# Designing a minibinder for an Asp23/Gls24 family protein

The target is an Asp23/Gls24 family envelope stress response protein from the Terrabacteria group.

Target sequence: MALQVSGNLHVSNDVIADIAGKAAMECYGIVGMSSPSLQDGIATLLPANRLRRGIQVTSSEAGIHVDVYVILEYGTNIGTVSQNLIDNITYTLDTYVQVPLDGIDVHVQGVKVRK

Starting binder: SDDITATLRIDKKGNLIYELKVGGKVIIRVIIRPAAGYSPKIDRLLELAMKERSGKGKKLSKEEMKEIRELMEEIKEEFSEFEEEYEKRRNQ

This is the structural model for those sequences.
Amino acid sequence: MALQVSGNLHVSNDVIADIAGKAAMECYGIVGMSSPSLQDGIATLLPANRLRRGIQVTSSEAGIHVDVYVILEYGTNIGTVSQNLIDNITYTLDTYVQVPLDGIDVHVQGVKVRK
Amino acid sequence: SDDITATLRIDKKGNLIYELKVGGKVIIRVIIRPAAGYSPKIDRLLELAMKERSGKGKKLSKEEMKEIRELMEEIKEEFSEFEEEYEKRRNQ
């Protein structure tokens, strides 16, 4: 085959990350996305046009694995916020991407007081 | 049906890690970076854990060890809805 065109070219990992990032920003208690790396040990908010940099998508035999890097709102319940986040990302990916989700890791990089 | 288990642990870098496993496979993980400042309970737990590992005050008091156990239980309970929700879904 001169060209290897597969289902992967229909929905790329970058598109999946964009979708997941938008879904995350809809959740109560999420102040914003953060990159996996820290600047001087400090987590910083990603600008709206770079939200997917707070999402890492990897492929496995069982589907995709998603890593989500977030800054949470101070005073929220970690269990509730993370459950809602995972549920919303899962629902959004099931609806628009329809690729099996093998697992999801939520990385709480920091916290902020939302005004 | 596969067993659902949850664990709370602190890794070598000082992250607080909640894991939900089904049949031994981790399907959900929540990782809270040290010094994130998320809650007083988590901050206190990580402070005590770092004191224990530092080597300077390597011997925590009985009261401090009891406090660690209590904080671990309280924080794990904050994630109890993951276990409950997953159980509901698989019983449907």

Every structure here, and every verdict on whether a mutation strengthens, weakens or maintains binding, is computed rather than measured.

## The binder's third strand and the loop beyond it

Round 1 changes the binder's lysine 25 to glutamate and tyrosine 38 to glycine. Lys25 forms a salt bridge with target Asp102, while Tyr38 rests against target Leu72, Ile78 and Val111 and hydrogen-bonds to Thr76 and Ile78. Predicted binding is reduced. Glu25 has no steady partner and Gly38 only grazes the target, so either loss could be responsible.

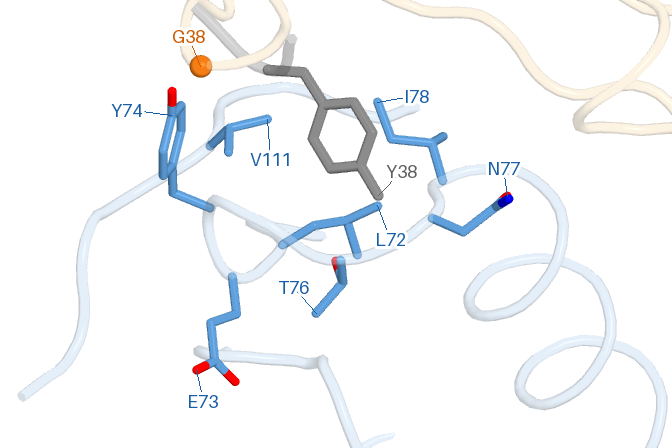
Tyrosine 38 to glycine, with the old side chain gray, the new residue orange, and target residues including Leu72, Ile78 and Val111 blue. The close-ups each come from a single predicted structure, whose polar contacts are dashed; a bond that most other predictions lack is treated as absent in the text.

Round 2 takes tyrosine 38 to leucine and phenylalanine 79 to leucine; binder Phe79 lies against target Ile78 and Gly79. The pair is predicted to be deleterious. The binder's Leu38 keeps the nonpolar contacts but loses the hydrogen bonds, and its Leu79 scarcely reaches target Ile78. Both losses may contribute.

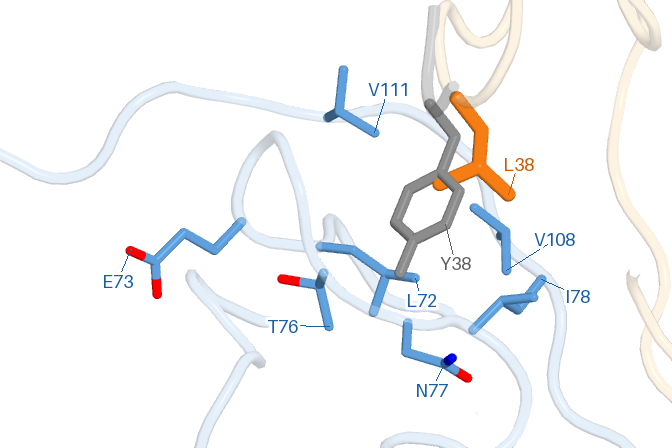
Tyrosine 38 to leucine, near target Leu72, Ile78 and Val111.

Round 3 mutates arginine 29 to glutamate. Binder Arg29 pairs its backbone with target Ile104 and Val106 and forms a salt bridge with Asp105. Predicted binding is sharply reduced, and no reliable pose emerges. Repulsion between the new carboxylate and target Asp105 is the likely cause.

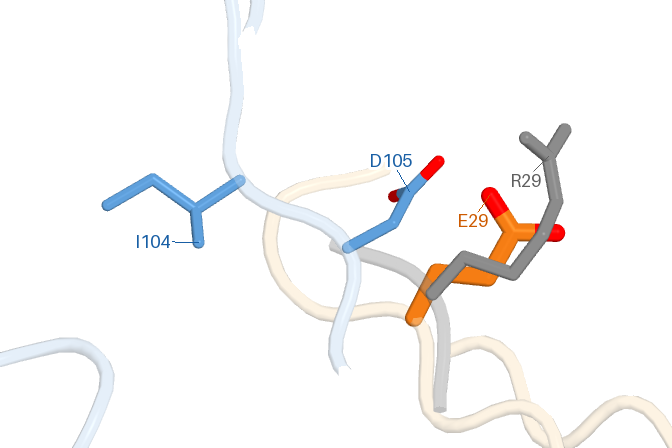
Arginine 29 to glutamate, beside target Ile104 and Asp105.

Round 4 combines isoleucine 31 to valine with tyrosine 38 to proline. Binder Ile31 leans on target Asp105 and His107, its backbone bonded to Val106 and Val108. The mutations are predicted to destabilize the complex greatly. Val31 keeps the backbone bonds but loses target Asp105, and Pro38 touches only target Ile78, suggesting too little packing remains.

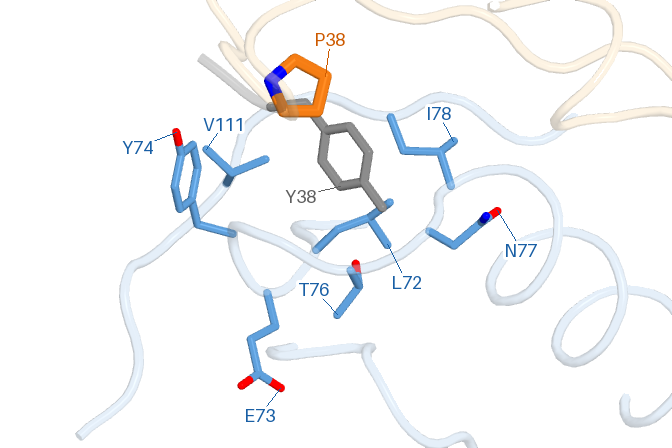
Tyrosine 38 to proline, near target Leu72, Thr76 and Ile78.

Round 5 tries arginine 29 to tyrosine and arginine 89 to valine, replacing the salt-bridge partners of target Asp105 and Asp87. The combination is predicted to be strongly deleterious. The binder cannot be placed confidently, perhaps because both charge pairs disappear together.

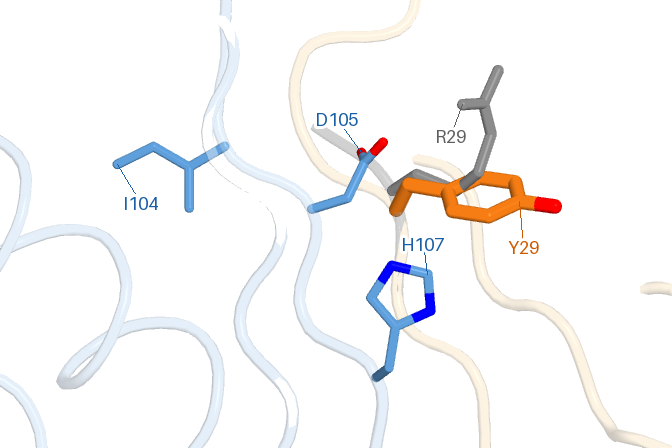
Arginine 29 to tyrosine, beside target Ile104, Asp105 and His107.

## The binder's second helix and the strand alongside

Round 6 changes glycine 37 to methionine and phenylalanine 82 to serine. Binder Gly37 brushes target Tyr74 and Val111, while Phe82 covers Ser82, Gln83 and Ile86 on a target helix. Predicted binding is greatly reduced. Neither new residue holds a contact, and the pose shifts, plausibly because a small polar serine cannot brace the helices.

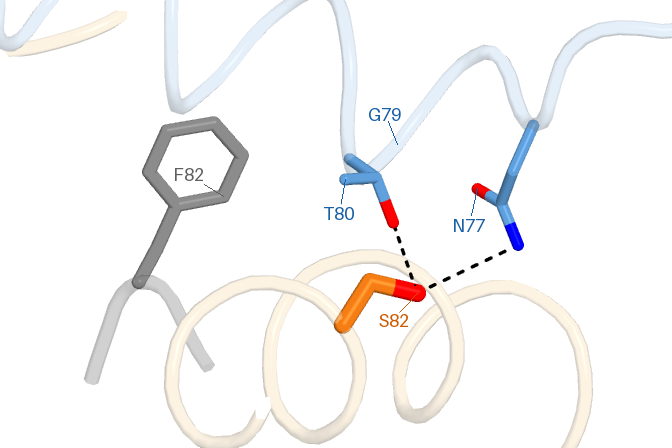
Phenylalanine 82 to serine, with the old binder overlaid on the new pose, near target Asn77, Gly79 and Thr80.

Round 7, still on the starting design, brings isoleucine 27 to valine and glutamate 85 to lysine. Binder Ile27 shares a backbone hydrogen bond with target Ile104, and Glu85 skims target Gln83. Predicted binding is improved, and this design becomes the incumbent. Lys85 forms a salt bridge with target Asp87, Val27 loosens its contact, and binder Tyr38 trades target Leu72 and Thr76 for Val108 and Gly110. The new charge pair is a plausible explanation, though neither mutation is tested alone.

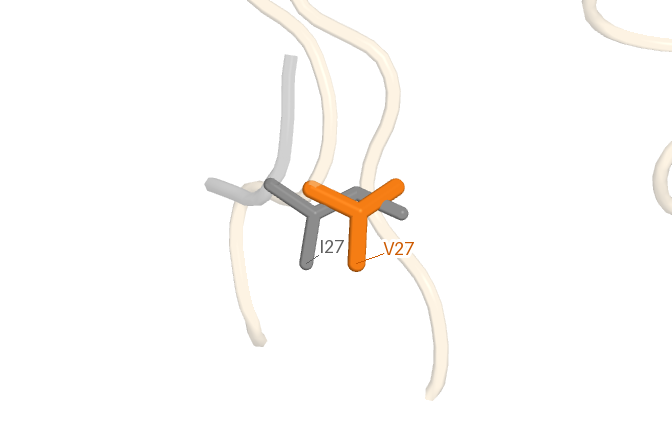
Isoleucine 27 to valine, with no target residue near enough to draw.

Round 8 turns arginine 33 to glutamine. Binder Arg33 lies against target Leu38 and Gln109 and hydrogen-bonds to the backbones of Val108 and Gln109. The mutation is predicted to be neutral and is not kept. Gln33 preserves everything but the bond to target Gln109, which therefore seems dispensable.

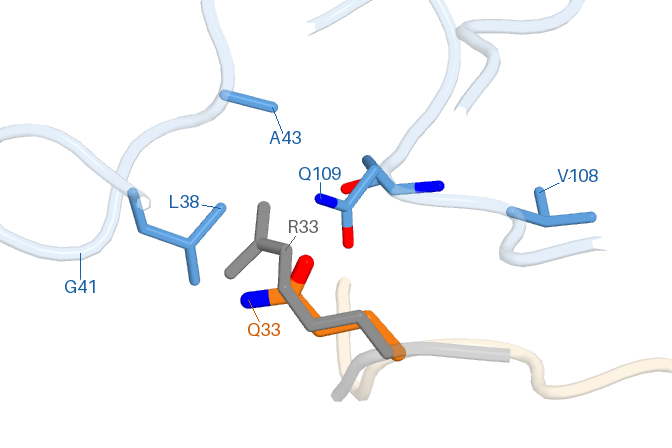
Arginine 33 to glutamine, near target Leu38, Val108 and Gln109.

Round 9 switches arginine 29 to asparagine, at the salt bridge with target Asp105. Predicted binding is essentially unchanged, so the incumbent stays. Asn29 retains the backbone pairing and hydrogen-bonds to that aspartate, while binder Val27 recovers its backbone bond to target Ile104. A neutral donor can apparently stand in for the positive charge.

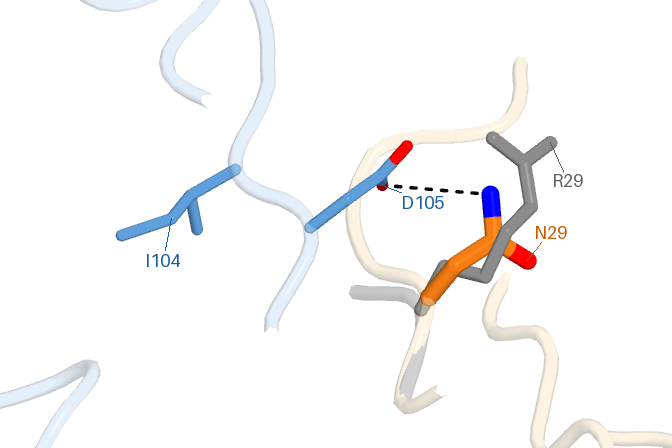
Arginine 29 to asparagine, beside target Ile104 and Asp105.

Round 10 pairs phenylalanine 79 to leucine with phenylalanine 82 to methionine. Between them, these binder rings cover target Ile78, Gly79, Ser82, Gln83 and Ile86. The pair is predicted to destabilize the complex severely. Leu79 makes only glancing contact and Met82 settles on target Gly79, so the likely cost is lost packing along the target helix.

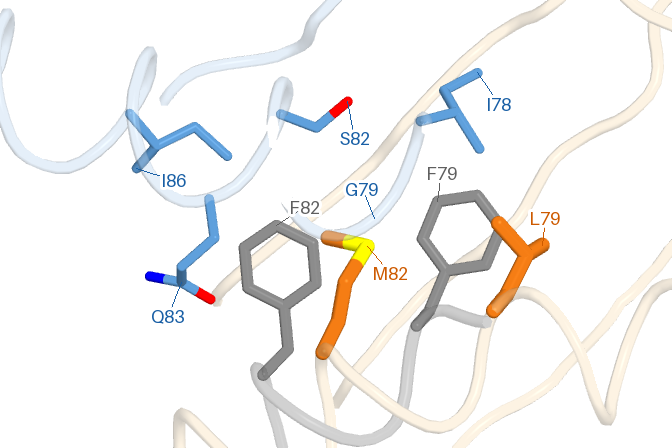
Phenylalanine 82 to methionine and phenylalanine 79 to leucine, facing target Ile78, Gly79, Gln83 and Ile86.

## The binder's loops

Round 11 mutates tyrosine 38 to lysine and glutamate 78 to arginine. Binder Tyr38 now nestles among target Ile78, Val108, Gly110 and Val111, whereas Glu78 just brushes target Asn77 and Gly79. Predicted binding is much reduced. Arg78 is equally peripheral, and Lys38 touches only target Tyr74. This suggests the vacated nonpolar patch matters, although the two effects are not separated.

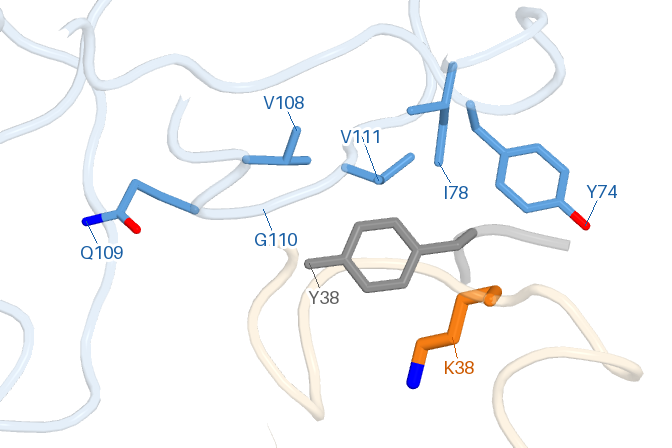
Tyrosine 38 to lysine, near target Tyr74, Ile78, Val108 and Val111.

Round 12 changes arginine 33 to alanine, at the contact with target Leu38 and Gln109. The mutation is predicted to be deleterious. Ala33 keeps only the backbone bond to target Val108. Since glutamine is tolerated, this position probably needs reach more than charge.

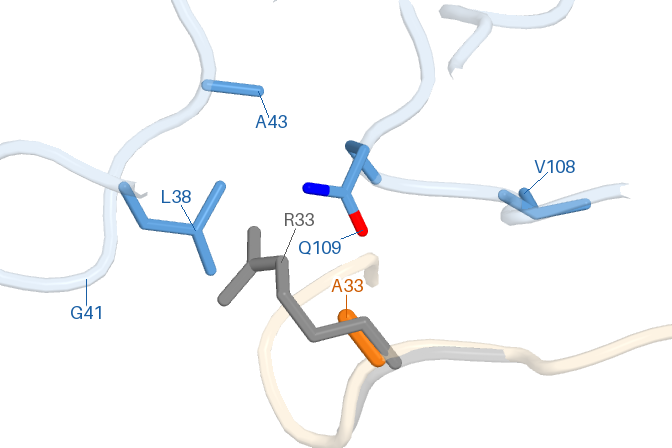
Arginine 33 to alanine, near target Leu38, Val108 and Gln109.

Round 13 takes aspartate 2 to asparagine and methionine 50 to lysine, in a loop and the first helix of the binder. Neither old residue steadily touches the target. The pair is predicted to be beneficial, and both join the incumbent. The new residues make no lasting contact either. Binder Val27 gains a backbone bond to target Ile104 and Tyr38 loses its bond to target Val108, but the contacts do not explain the gain.

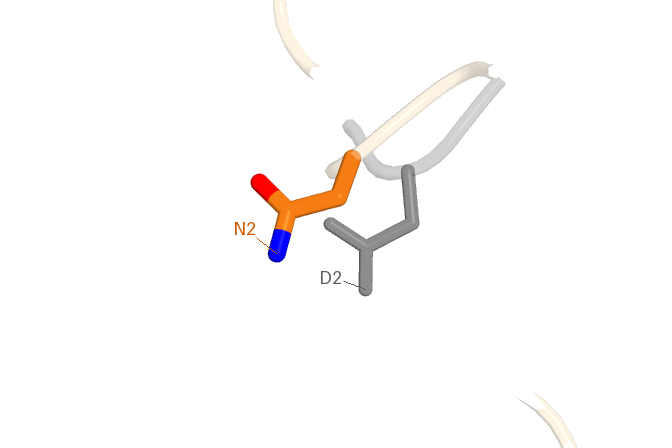
Aspartate 2 to asparagine, with no target residue within drawing range.

## Around the target's helix and strand edge

Round 14 tries isoleucine 28 to phenylalanine and glutamate 81 to arginine. Binder Ile28 sits against target Ile86, and Glu81 grazes target Gln83. Predicted binding is about the same, and neither is carried forward. Phe28 keeps the same partner and Arg81 rests on target Gln83, so position 28 seems to have room for a larger hydrophobe.

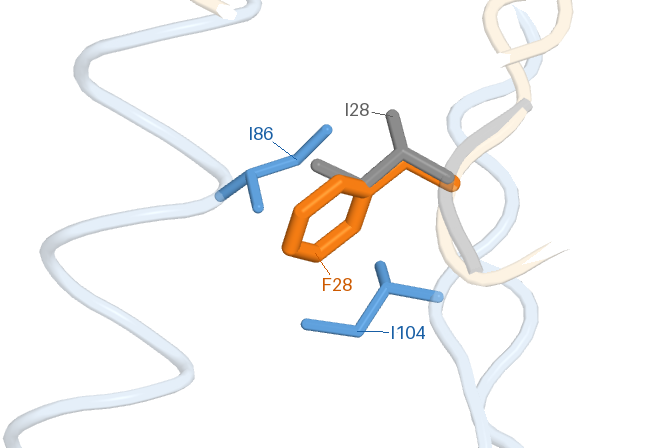
Isoleucine 28 to phenylalanine, near target Ile86 and Ile104.

Round 15 changes phenylalanine 82 to isoleucine, where the binder meets target Gln83 and Ile86. The mutation is predicted to stabilize the complex and enters the incumbent. Ile82 keeps those contacts, and binder Arg89 regains its salt bridge with target Asp87. A compact, branched hydrophobe may seat the helices better, while holding packing that the serine and methionine variants lose.

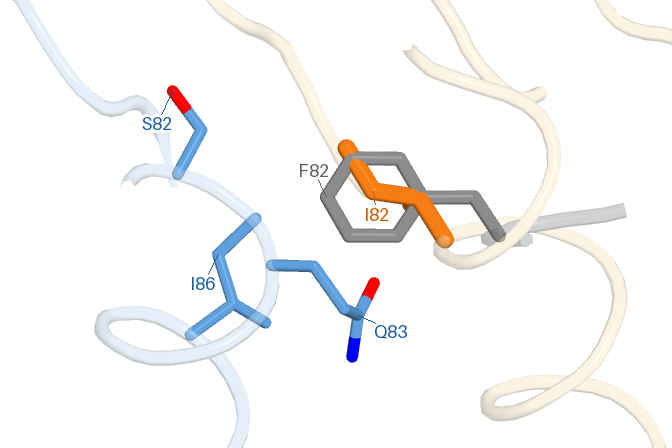
Phenylalanine 82 to isoleucine, facing target Ser82, Gln83 and Ile86.

Round 16 combines alanine 36 to lysine with lysine 88 to arginine. Binder Ala36 lightly touches target Val111, and Lys88 has no regular partner. The effect is predicted to be neutral, leaving the incumbent in place. Neither replacement adds a contact, presumably because both lie outside the core of the interface.

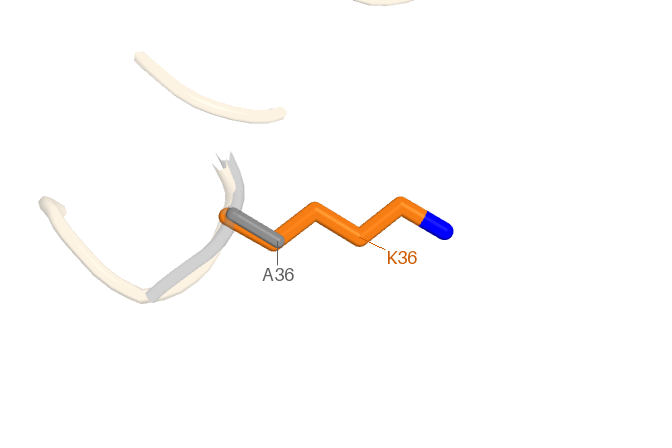
Alanine 36 to lysine, with no target residue close enough to show.

Round 17 mutates isoleucine 31 to methionine and arginine 89 to tyrosine. Binder Ile31 contacts target Asp105 and His107, while Arg89 pairs with target Asp87 and leans on Thr90. Predicted binding is steeply reduced. Met31 retains only its backbone bonds and Tyr89 holds no steady contact, so lost packing and the lost salt bridge may both count.

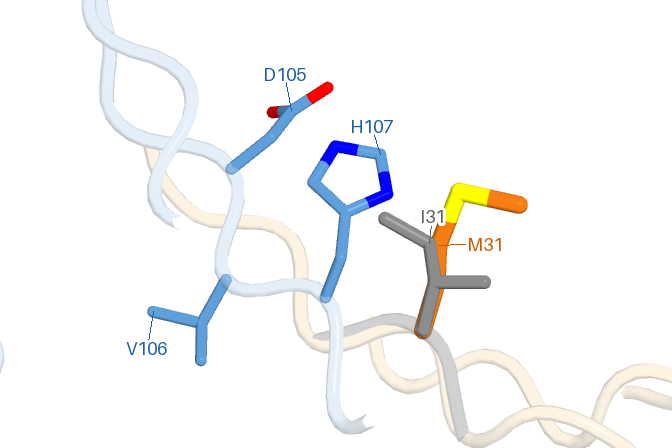
Isoleucine 31 to methionine, beside target Asp105, Val106 and His107.

Round 18 turns phenylalanine 79 to methionine, opposite target Ile78 and Gly79. Predicted binding is practically unchanged, and the incumbent stands. Binder Met79 only skims target Gly79, but Glu81 picks up contacts with target Thr80 and Gln83, which may compensate.

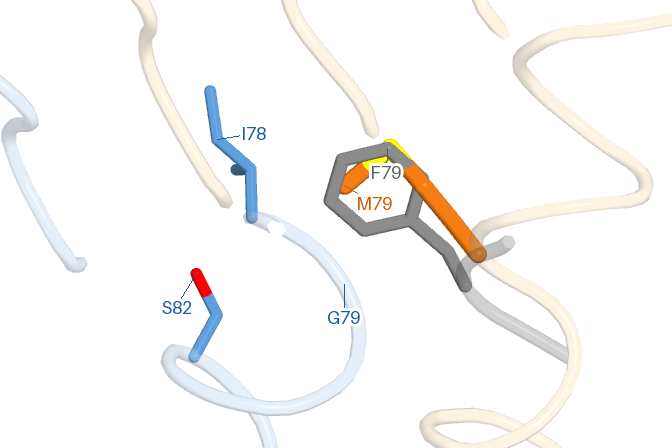
Phenylalanine 79 to methionine, near target Ile78, Gly79 and Ser82.

## The interface as a whole

The best design is that of round 15, which carries Asn2, Val27, Lys50, Ile82 and Lys85. Its predicted binding is greatly improved over the start, and its interface is modelled with confidence.

Final binder: SNDITATLRIDKKGNLIYELKVGGKVVIRVIIRPAAGYSPKIDRLLELAKKERSGKGKKLSKEEMKEIRELMEEIKEEFSEIEEKYEKRRNQ

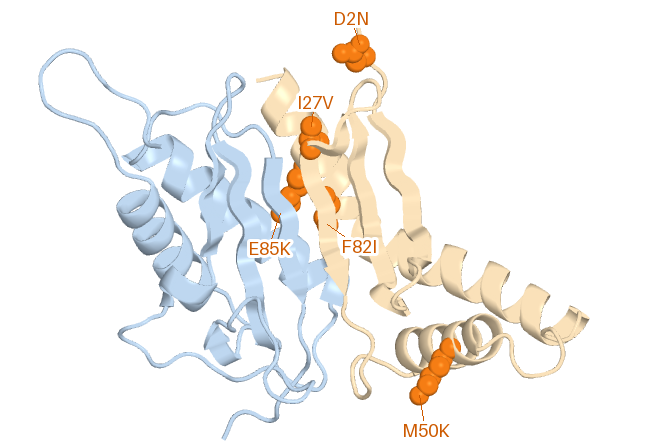
The final complex, with the target pale blue, the binder pale orange, and side chains that differ from the start as orange spheres.

The predictions favor a binder whose residues 27 to 33 pair backbone to backbone with target Ile104, Val106 and Val108. Along that stretch they favor arginine or asparagine at 29 facing target Asp105, isoleucine at 31, and a side chain at 33 long enough to reach target Leu38 and Gln109. Tyrosine is preferred at binder position 38, over target Ile78 and Val111, though its replacements all come with a second mutation.

Against the target helix, the predictions favor hydrophobes at binder positions 28, 79 and 82, with isoleucine the best tried at 82, and positive residues at 85 and 89 facing target Asp87. They argue against an acid at binder position 29, a very short side chain at 33, and combinations that strip packing from 38 or 82.